# Nanobody side-chain swaps against a bacterial cyclase

The target is a bacterial cyclase: MPFVVRIEHSVPSFEKWKQAFDGDPADRKGSGVRRYQILRPQDDPNYVMIDLEFDTAGDAERFLRALERIWSGAGKAFMHNARARVAARVEAKEL

The starting nanobody, numbered sequentially along its chain: QVQLQESGGGLVQPGGSLRLSCAASGTTFKDNSVGWYRQAPGKERELVASIFIGDLTLYAESVEGRFTISRDNVKNTLYLQMNSLKPEDTAMYYCRDGKTESWGQGTQVTVSS

Modelled complex:
Amino acid sequence: MPFVVRIEHSVPSFEKWKQAFDGDPADRKGSGVRRYQILRPQDDPNYVMIDLEFDTAGDAERFLRALERIWSGAGKAFMHNARARVAARVEAKEL
Amino acid sequence: QVQLQESGGGLVQPGGSLRLSCAASGTTFKDNSVGWYRQAPGKERELVASIFIGDLTLYAESVEGRFTISRDNVKNTLYLQMNSLKPEDTAMYYCRDGKTESWGQGTQVTVSS
């Protein structure tokens, strides 16, 4: 679980984007996503930040490529200006 | 209990056409995001096409313009019309209901001369 795909992009309608996200067109579980979260900036309700957690960098990189195909295609009906990075988890703690 | 059953696969020559069907029970496609996926031997399963609430569609770049996804809400059936088939389209094709995360058993499509 030491790898995260960190994504952010704009959404003209959060509700329509969330319906598309919940449809899971890239099959998150089958692609190795173990956990995810969706955040919305308090100062921009038409923007989302998403972390997707993986056990391996290879799974993270493959899933990011699948997302990029969606973003460059029909995903344009739901979201714009995606930016994403694969990151290694250095530390996570409960305090 | 959700069950998805694909049909319509087969052997076809390059340039040919096939129409895949996926009949569903235990779920209602009308309100779900549903789609077609494929997996060739030794490759990862990949999205082919999805249809969402409001009948918005999503296609893989490699099939856009050649494949058409549709659904019949009365028959609770998802379709994939595949035209201008290429050998690269050879794969096992699966139906998926994204809301229930359910998969069918698959139907084989083989494109070869």

Every structure here is a computed model, and every binding outcome is a prediction from those models rather than a measurement.

## 1. Leu56 to Val

With the starting nanobody as our template, the predicted binding outcome for Leu56 to Val is a loss. Leu56, in CDR2, rests against the target's Phe78, while the valine design finds no reliable pose. Valine is shorter and branches next to the backbone, which may fit this spot poorly.

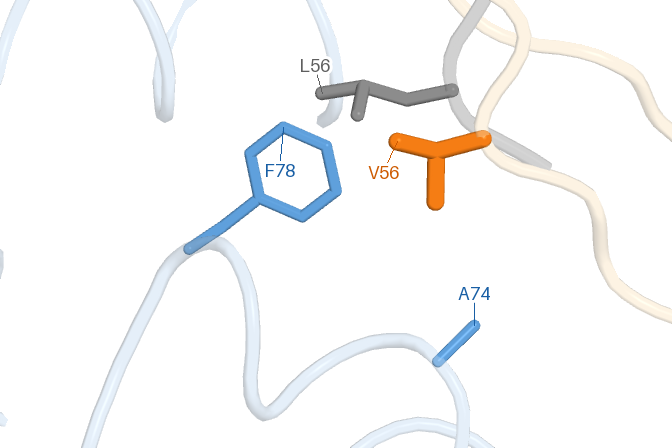
Leu56 to Val near the target's Ala74 and Phe78, with the old side chain gray, the new one orange and target residues blue. Here and below, any dashes link polar atoms that lie close in one sampled model; the text counts only contacts that most of the models share.

## 2. Gly98 to Phe

The Gly98 to Phe design is predicted to bind worse than the template. This CDR3 glycine only grazes the target's Asp22 and Gly23, and with phenylalanine the binder's placement is uncertain. A large hydrophobic ring probably has little to offer such an acidic loop.

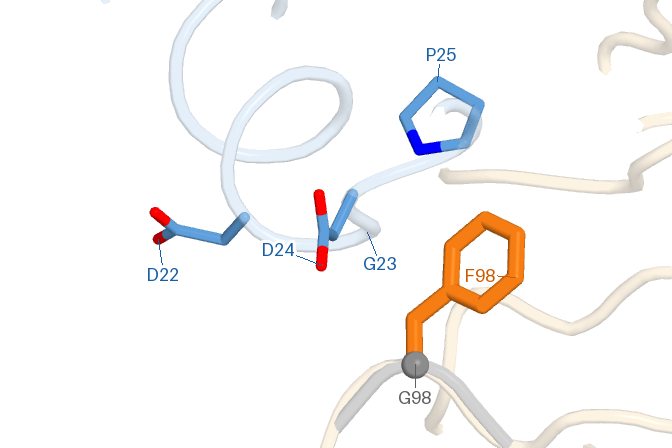
Gly98 to Phe, laid onto the template's pose, with target residues Asp22, Gly23, Asp24 and Pro25.

## 3. Ser33 to Leu

Computed against the template, Ser33 to Leu comes out negative for binding. Ser33, in CDR1, lies against the target's Gly23, and the leucine design has no dependable pose. Packing on glycine means approaching the main chain, so I suspect leucine lacks room.

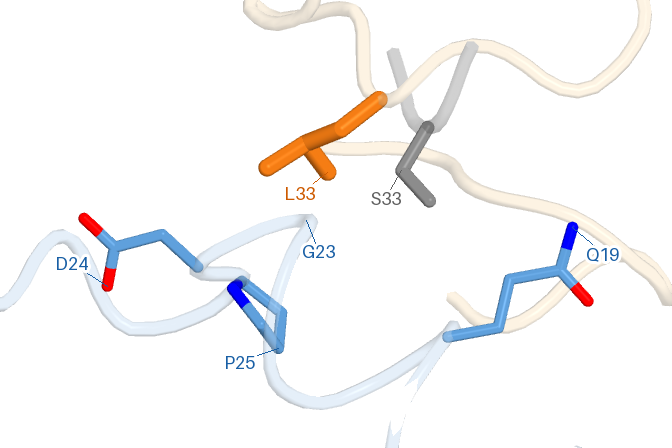
Ser33 to Leu beside the target's Gln19, Gly23, Asp24 and Pro25.

## 4. Tyr59 to Arg

Introduced into the template, Tyr59 to Arg produces no net change in predicted binding. Neither residue keeps a steady contact with the target from this CDR2 position, so the added charge has no evident partner. Tyrosine stays.

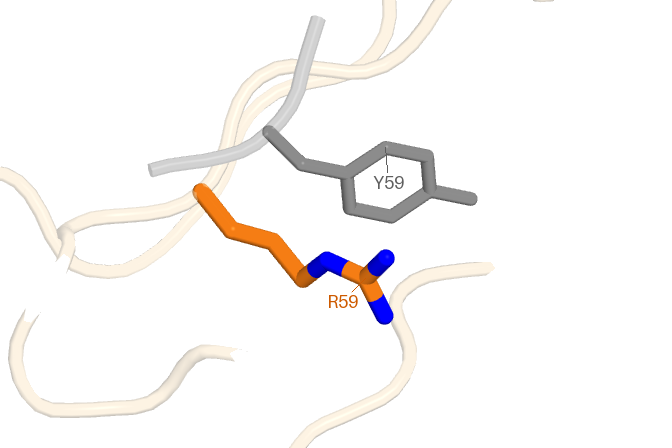
Tyr59 to Arg, with no target residue near enough to draw.

## 5. Leu56 to Glu

Next to the template, the modelled outcome for Leu56 to Glu is a wash, and leucine stays. You might expect a penalty for putting a charge where leucine meets the target's Phe78. The glutamate design has no trustworthy pose, so contacts cannot explain the tolerance, but hydrophobicity alone seems not to govern this position.

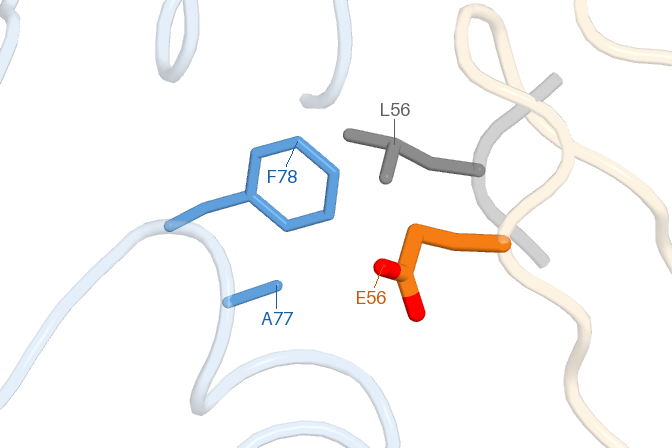
Leu56 to Glu near the target's Ala77 and Phe78.

## 6. Gly98 to Tyr

As for Gly98 to Tyr, this design is expected to bind worse than the template. Glycine's glancing contact with the target's Asp22 and Gly23 gives way to an uncertain pose. Tyrosine shares phenylalanine's fate despite its hydroxyl, which points toward the bulky ring as the problem.

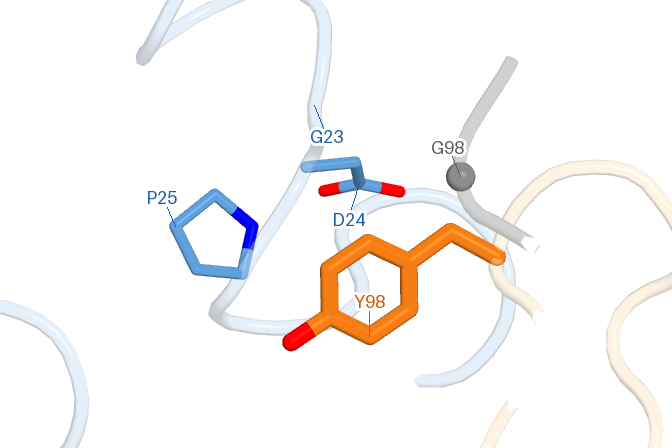
Gly98 to Tyr beside the target's Gly23, Asp24 and Pro25.

## 7. Leu58 to Phe

Computed against the template, Leu58 to Phe is positive for binding, and this design becomes the new template. In CDR2, leucine touches the target's Pro25, Ile70 and Ala74. Phenylalanine keeps Pro25 and Ile70, leaves Ala74 and reaches Ala26 and Arg69, so its broad ring plausibly bridges the target's loop and helix better.

The pose also shifts. The binder's Tyr37 now leans on target Asp27, and its Leu47 on target Ala26 and Asp27. In exchange, binder Glu44 loses its salt bridge to target Arg62, and binder Tyr37 and Arg96 lose hydrogen bonds to the target backbone at Pro25 and Asp24, respectively. The benefit may therefore come partly from reseating the whole nanobody.

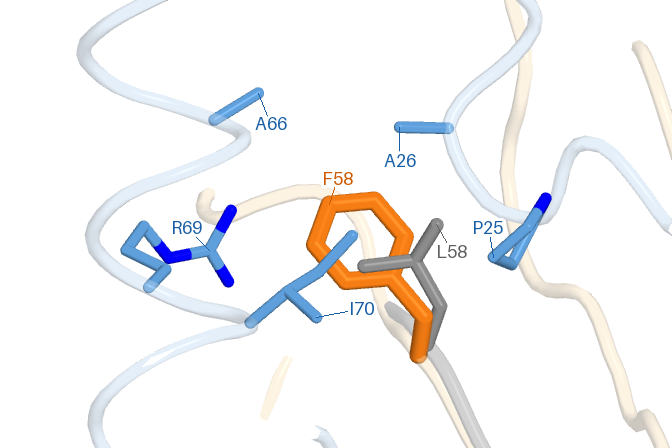
Leu58 to Phe, with the old binder laid onto the new pose, among the target's Pro25, Ala26, Ala66, Arg69 and Ile70.

## 8. Ser33 to Lys

Placed in the new template, Ser33 to Lys produces a loss in predicted binding. Serine now hydrogen-bonds to the backbone of the target's Gly23 as well as nestling against it, whereas the lysine design cannot be placed reliably. Even with target aspartates nearby, a positive charge apparently does not make up for losing that close fit.

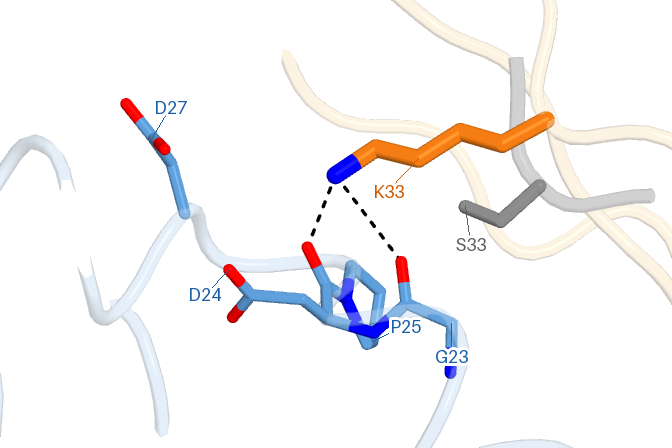
Ser33 to Lys with the target's Gly23, Asp24, Pro25 and Asp27.

## 9. Phe52 to Leu

The predicted outcome for Phe52 to Leu, relative to the template, is a large loss. Phe52, in CDR2, sits on the target's Pro25, and the leucine design settles into no clear pose. Aromatic faces pair well with proline rings, an interaction leucine probably cannot reproduce.

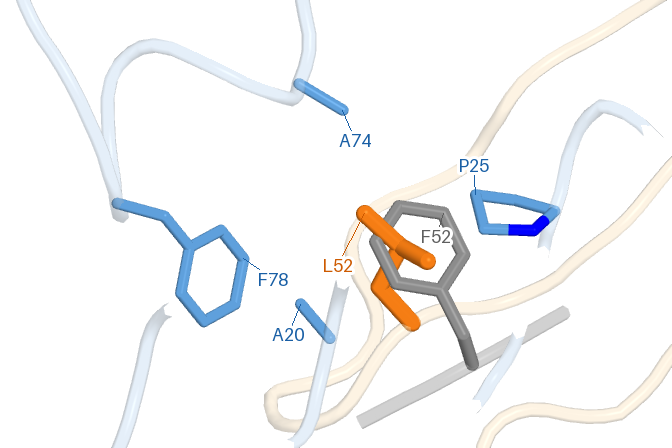
Phe52 to Leu among the target's Ala20, Pro25, Ala74 and Phe78.

## 10. Ser33 to Asp

The Ser33 to Asp design is modelled to bind far worse than the template. Serine's hydrogen bond to the target's Gly23 is at stake again, and no convincing pose emerges. Aspartate is fairly small, but it cannot donate that bond and may be repelled by the target's acidic loop.

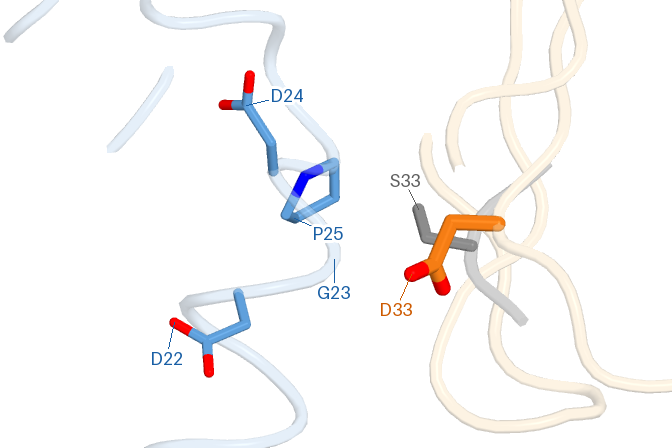
Ser33 to Asp beside the target's Asp22, Gly23, Asp24 and Pro25.

## 11. Phe58 to Lys

Set against the template, Phe58 to Lys computes as strongly negative for binding. The swap removes the ring that contacts the target's Pro25, Ala26, Arg69 and Ile70, and leaves the pose in doubt. A flexible, charged chain is likely a poor match for this largely nonpolar patch edged by an arginine.

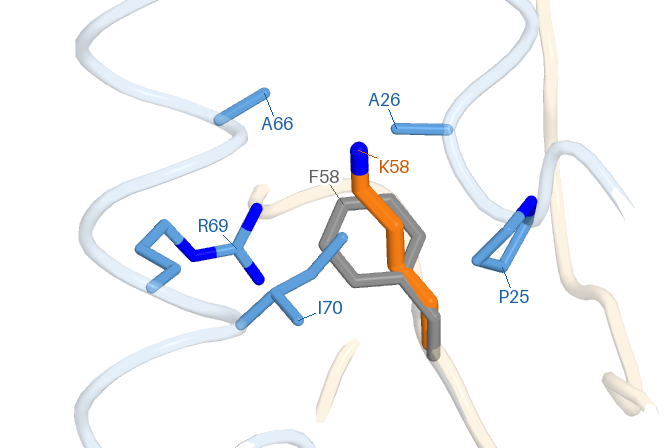
Phe58 to Lys, laid onto the template's pose, with the target's Pro25, Ala26, Ala66, Arg69 and Ile70.

## 12. Tyr59 to Asn

Introduced into the template, Tyr59 to Asn produces a gain in predicted binding, and it is carried forward with Phe58. Both residues hydrogen-bond to the target's Arg69 through their own backbone. Since that bond is present either way, the contacts do not explain the gain.

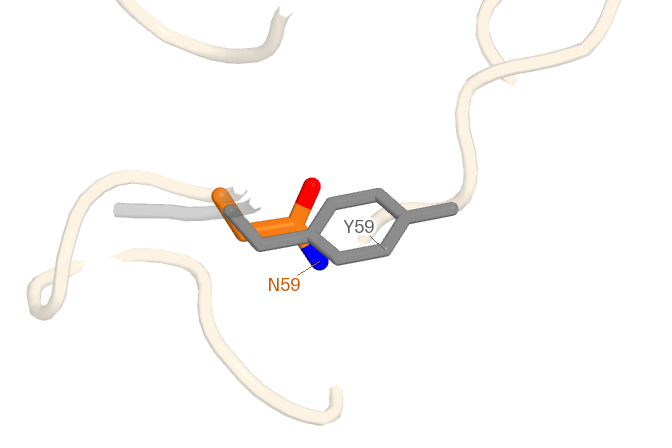
Tyr59 to Asn, with no target residue close enough to be shown.

## 13. Gly54 to Asp

Compared with the updated template, the predicted outcome for Gly54 to Asp is a large loss. This CDR2 glycine has no lasting target contact, and the aspartate design has no reliable pose, so contacts offer no answer. Perhaps the loop needs a backbone conformation that glycine adopts more easily.

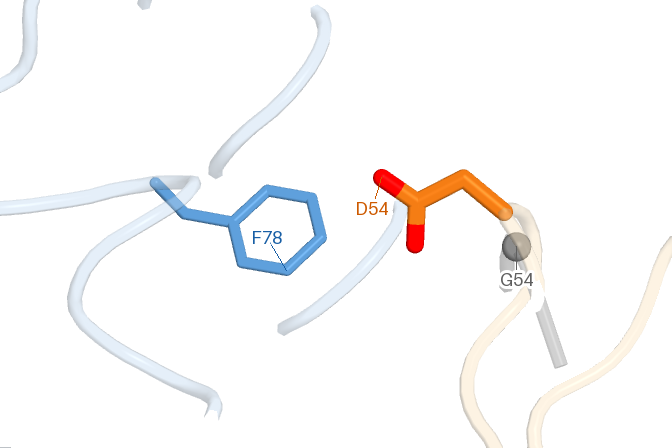
Gly54 to Asp near the target's Phe78.

## 14. Phe52 to Met

With Phe52 to Met, the design is expected to bind worse than the template. Methionine keeps the contact with the target's Pro25 and adds its Phe78, but binder Ile53 comes off target Ala20 and binder Phe58 comes off Pro25. Together with the leucine result, this suggests that a flat, rigid ring helps organize the surrounding packing.

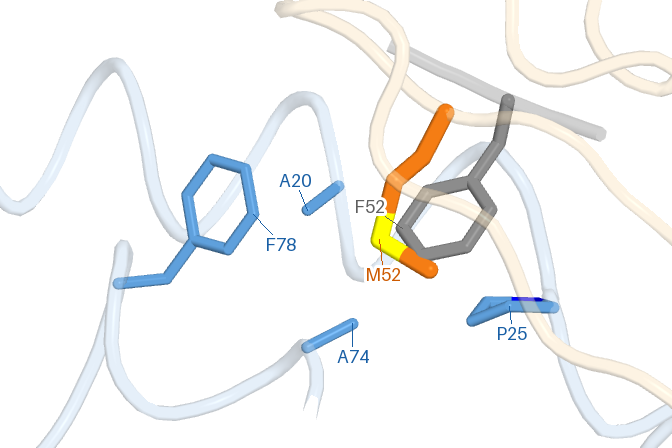
Phe52 to Met among the target's Ala20, Pro25, Ala74 and Phe78.

## 15. Leu56 to Ile

Computed against the template, Leu56 to Ile is negative for binding. Isoleucine retains the target's Ala74 and Phe78 and even picks up its Ala77. Elsewhere, though, binder Leu47 loses target Ala26, and binder Phe58 loses both Pro25 and Ala26. The extra touch on the helix seems to cost packing on the loop.

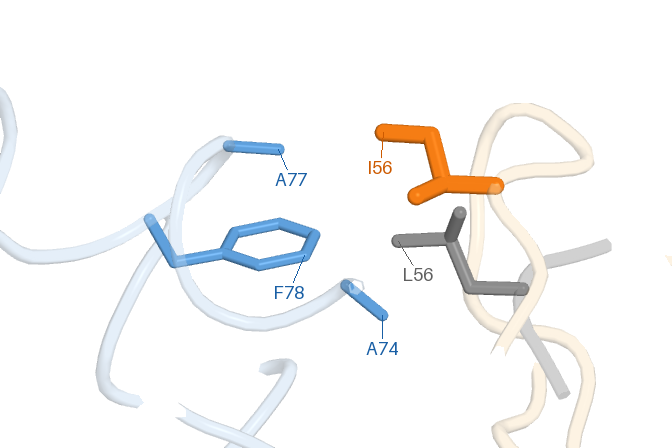
Leu56 to Ile with the target's Ala74, Ala77 and Phe78.

## 16. Gly98 to Lys

Introduced into the template, Gly98 to Lys produces a large gain in predicted binding, and this design takes over as the template. Glycine makes no steady contact at this stage, whereas lysine lies along the target's Asp24 and forms salt bridges with its Asp24 and Asp27. The binder's Arg96 also gains a salt bridge to Asp27. Charge pairing is the likely explanation: a slender, positive side chain complements this acidic loop in a way the aromatic rings tried in the starting nanobody cannot.

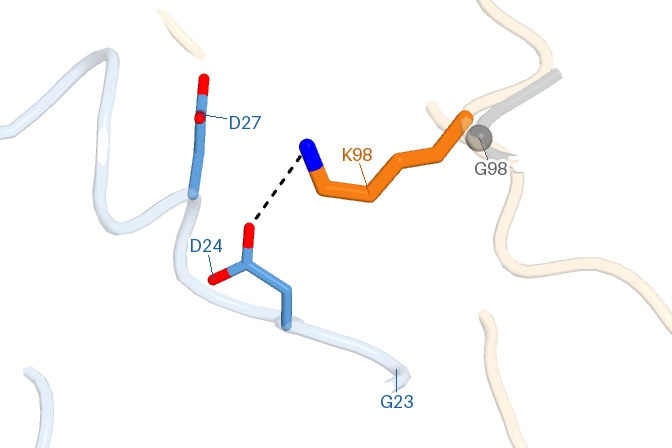
Gly98 to Lys beside the target's Gly23, Asp24 and Asp27.

## 17. Leu56 to Ile

Against the template now carrying Lys98, the predicted outcome for Leu56 to Ile is a large loss. Both side chains contact the target's Ala74 and Phe78, but the binder's Ser50, Phe52 and Ile53 lose their packing on target Pro25, Ala74 and Phe78, respectively. Valine and isoleucine both branch at the beta carbon, while leucine and the tolerated glutamate do not, so branching there may disturb how CDR2 sits.

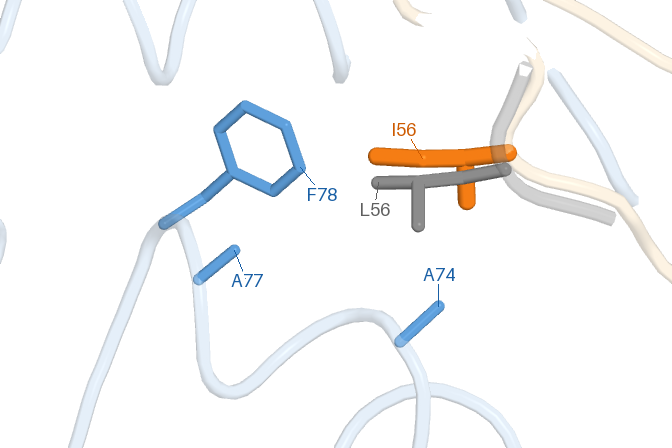
Leu56 to Ile near target residues Ala74, Ala77 and Phe78.

## What this target wants from a binder

The best design overall is design 16, which combines Leu58 to Phe, Tyr59 to Asn and Gly98 to Lys. It is predicted to bind far better than the starting nanobody, with moderate confidence in the modelled interface.

Its sequence: QVQLQESGGGLVQPGGSLRLSCAASGTTFKDNSVGWYRQAPGKERELVASIFIGDLTFNAESVEGRFTISRDNVKNTLYLQMNSLKPEDTAMYYCRDKKTESWGQGTQVTVSS

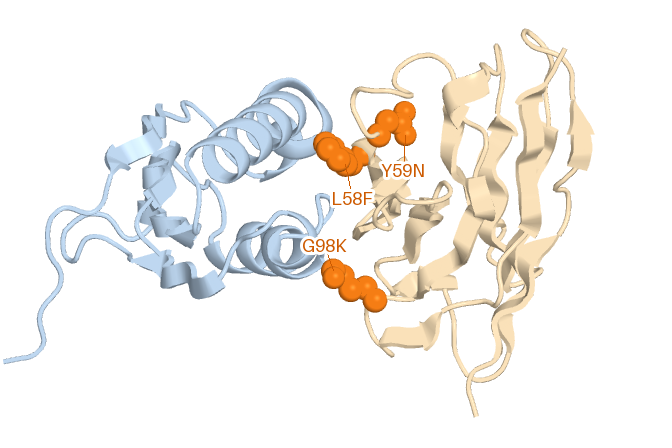
The final complex, with the target pale blue, the binder pale orange and side chains that differ from the start as orange spheres.

The predictions favor positive charge facing the target's acidic loop. Binder Lys98 pairs with target Asp24 and Asp27, and binder Arg96 and Tyr37 also engage Asp27. Close to that loop's backbone, the models favor a small hydrogen-bond donor: binder Ser33 bonds to target Gly23, much as binder Ser50 does to target Pro25.

They also favor aromatic rings at binder positions 52 and 58, linking the target's Pro25 to its helical surface at Ala74 and Ile70, respectively. The binder's Ile53 and Leu56 cover target Phe78. Asparagine is preferred at binder position 59 for reasons that remain unclear, and its backbone joins binder Glu64 in holding target Arg69.

On the binder, the predictions argue against larger or charged residues at 33, nonaromatic replacements at 52 or 58, aspartate in place of Gly54, beta-branched residues at 56 and aromatic rings at 98.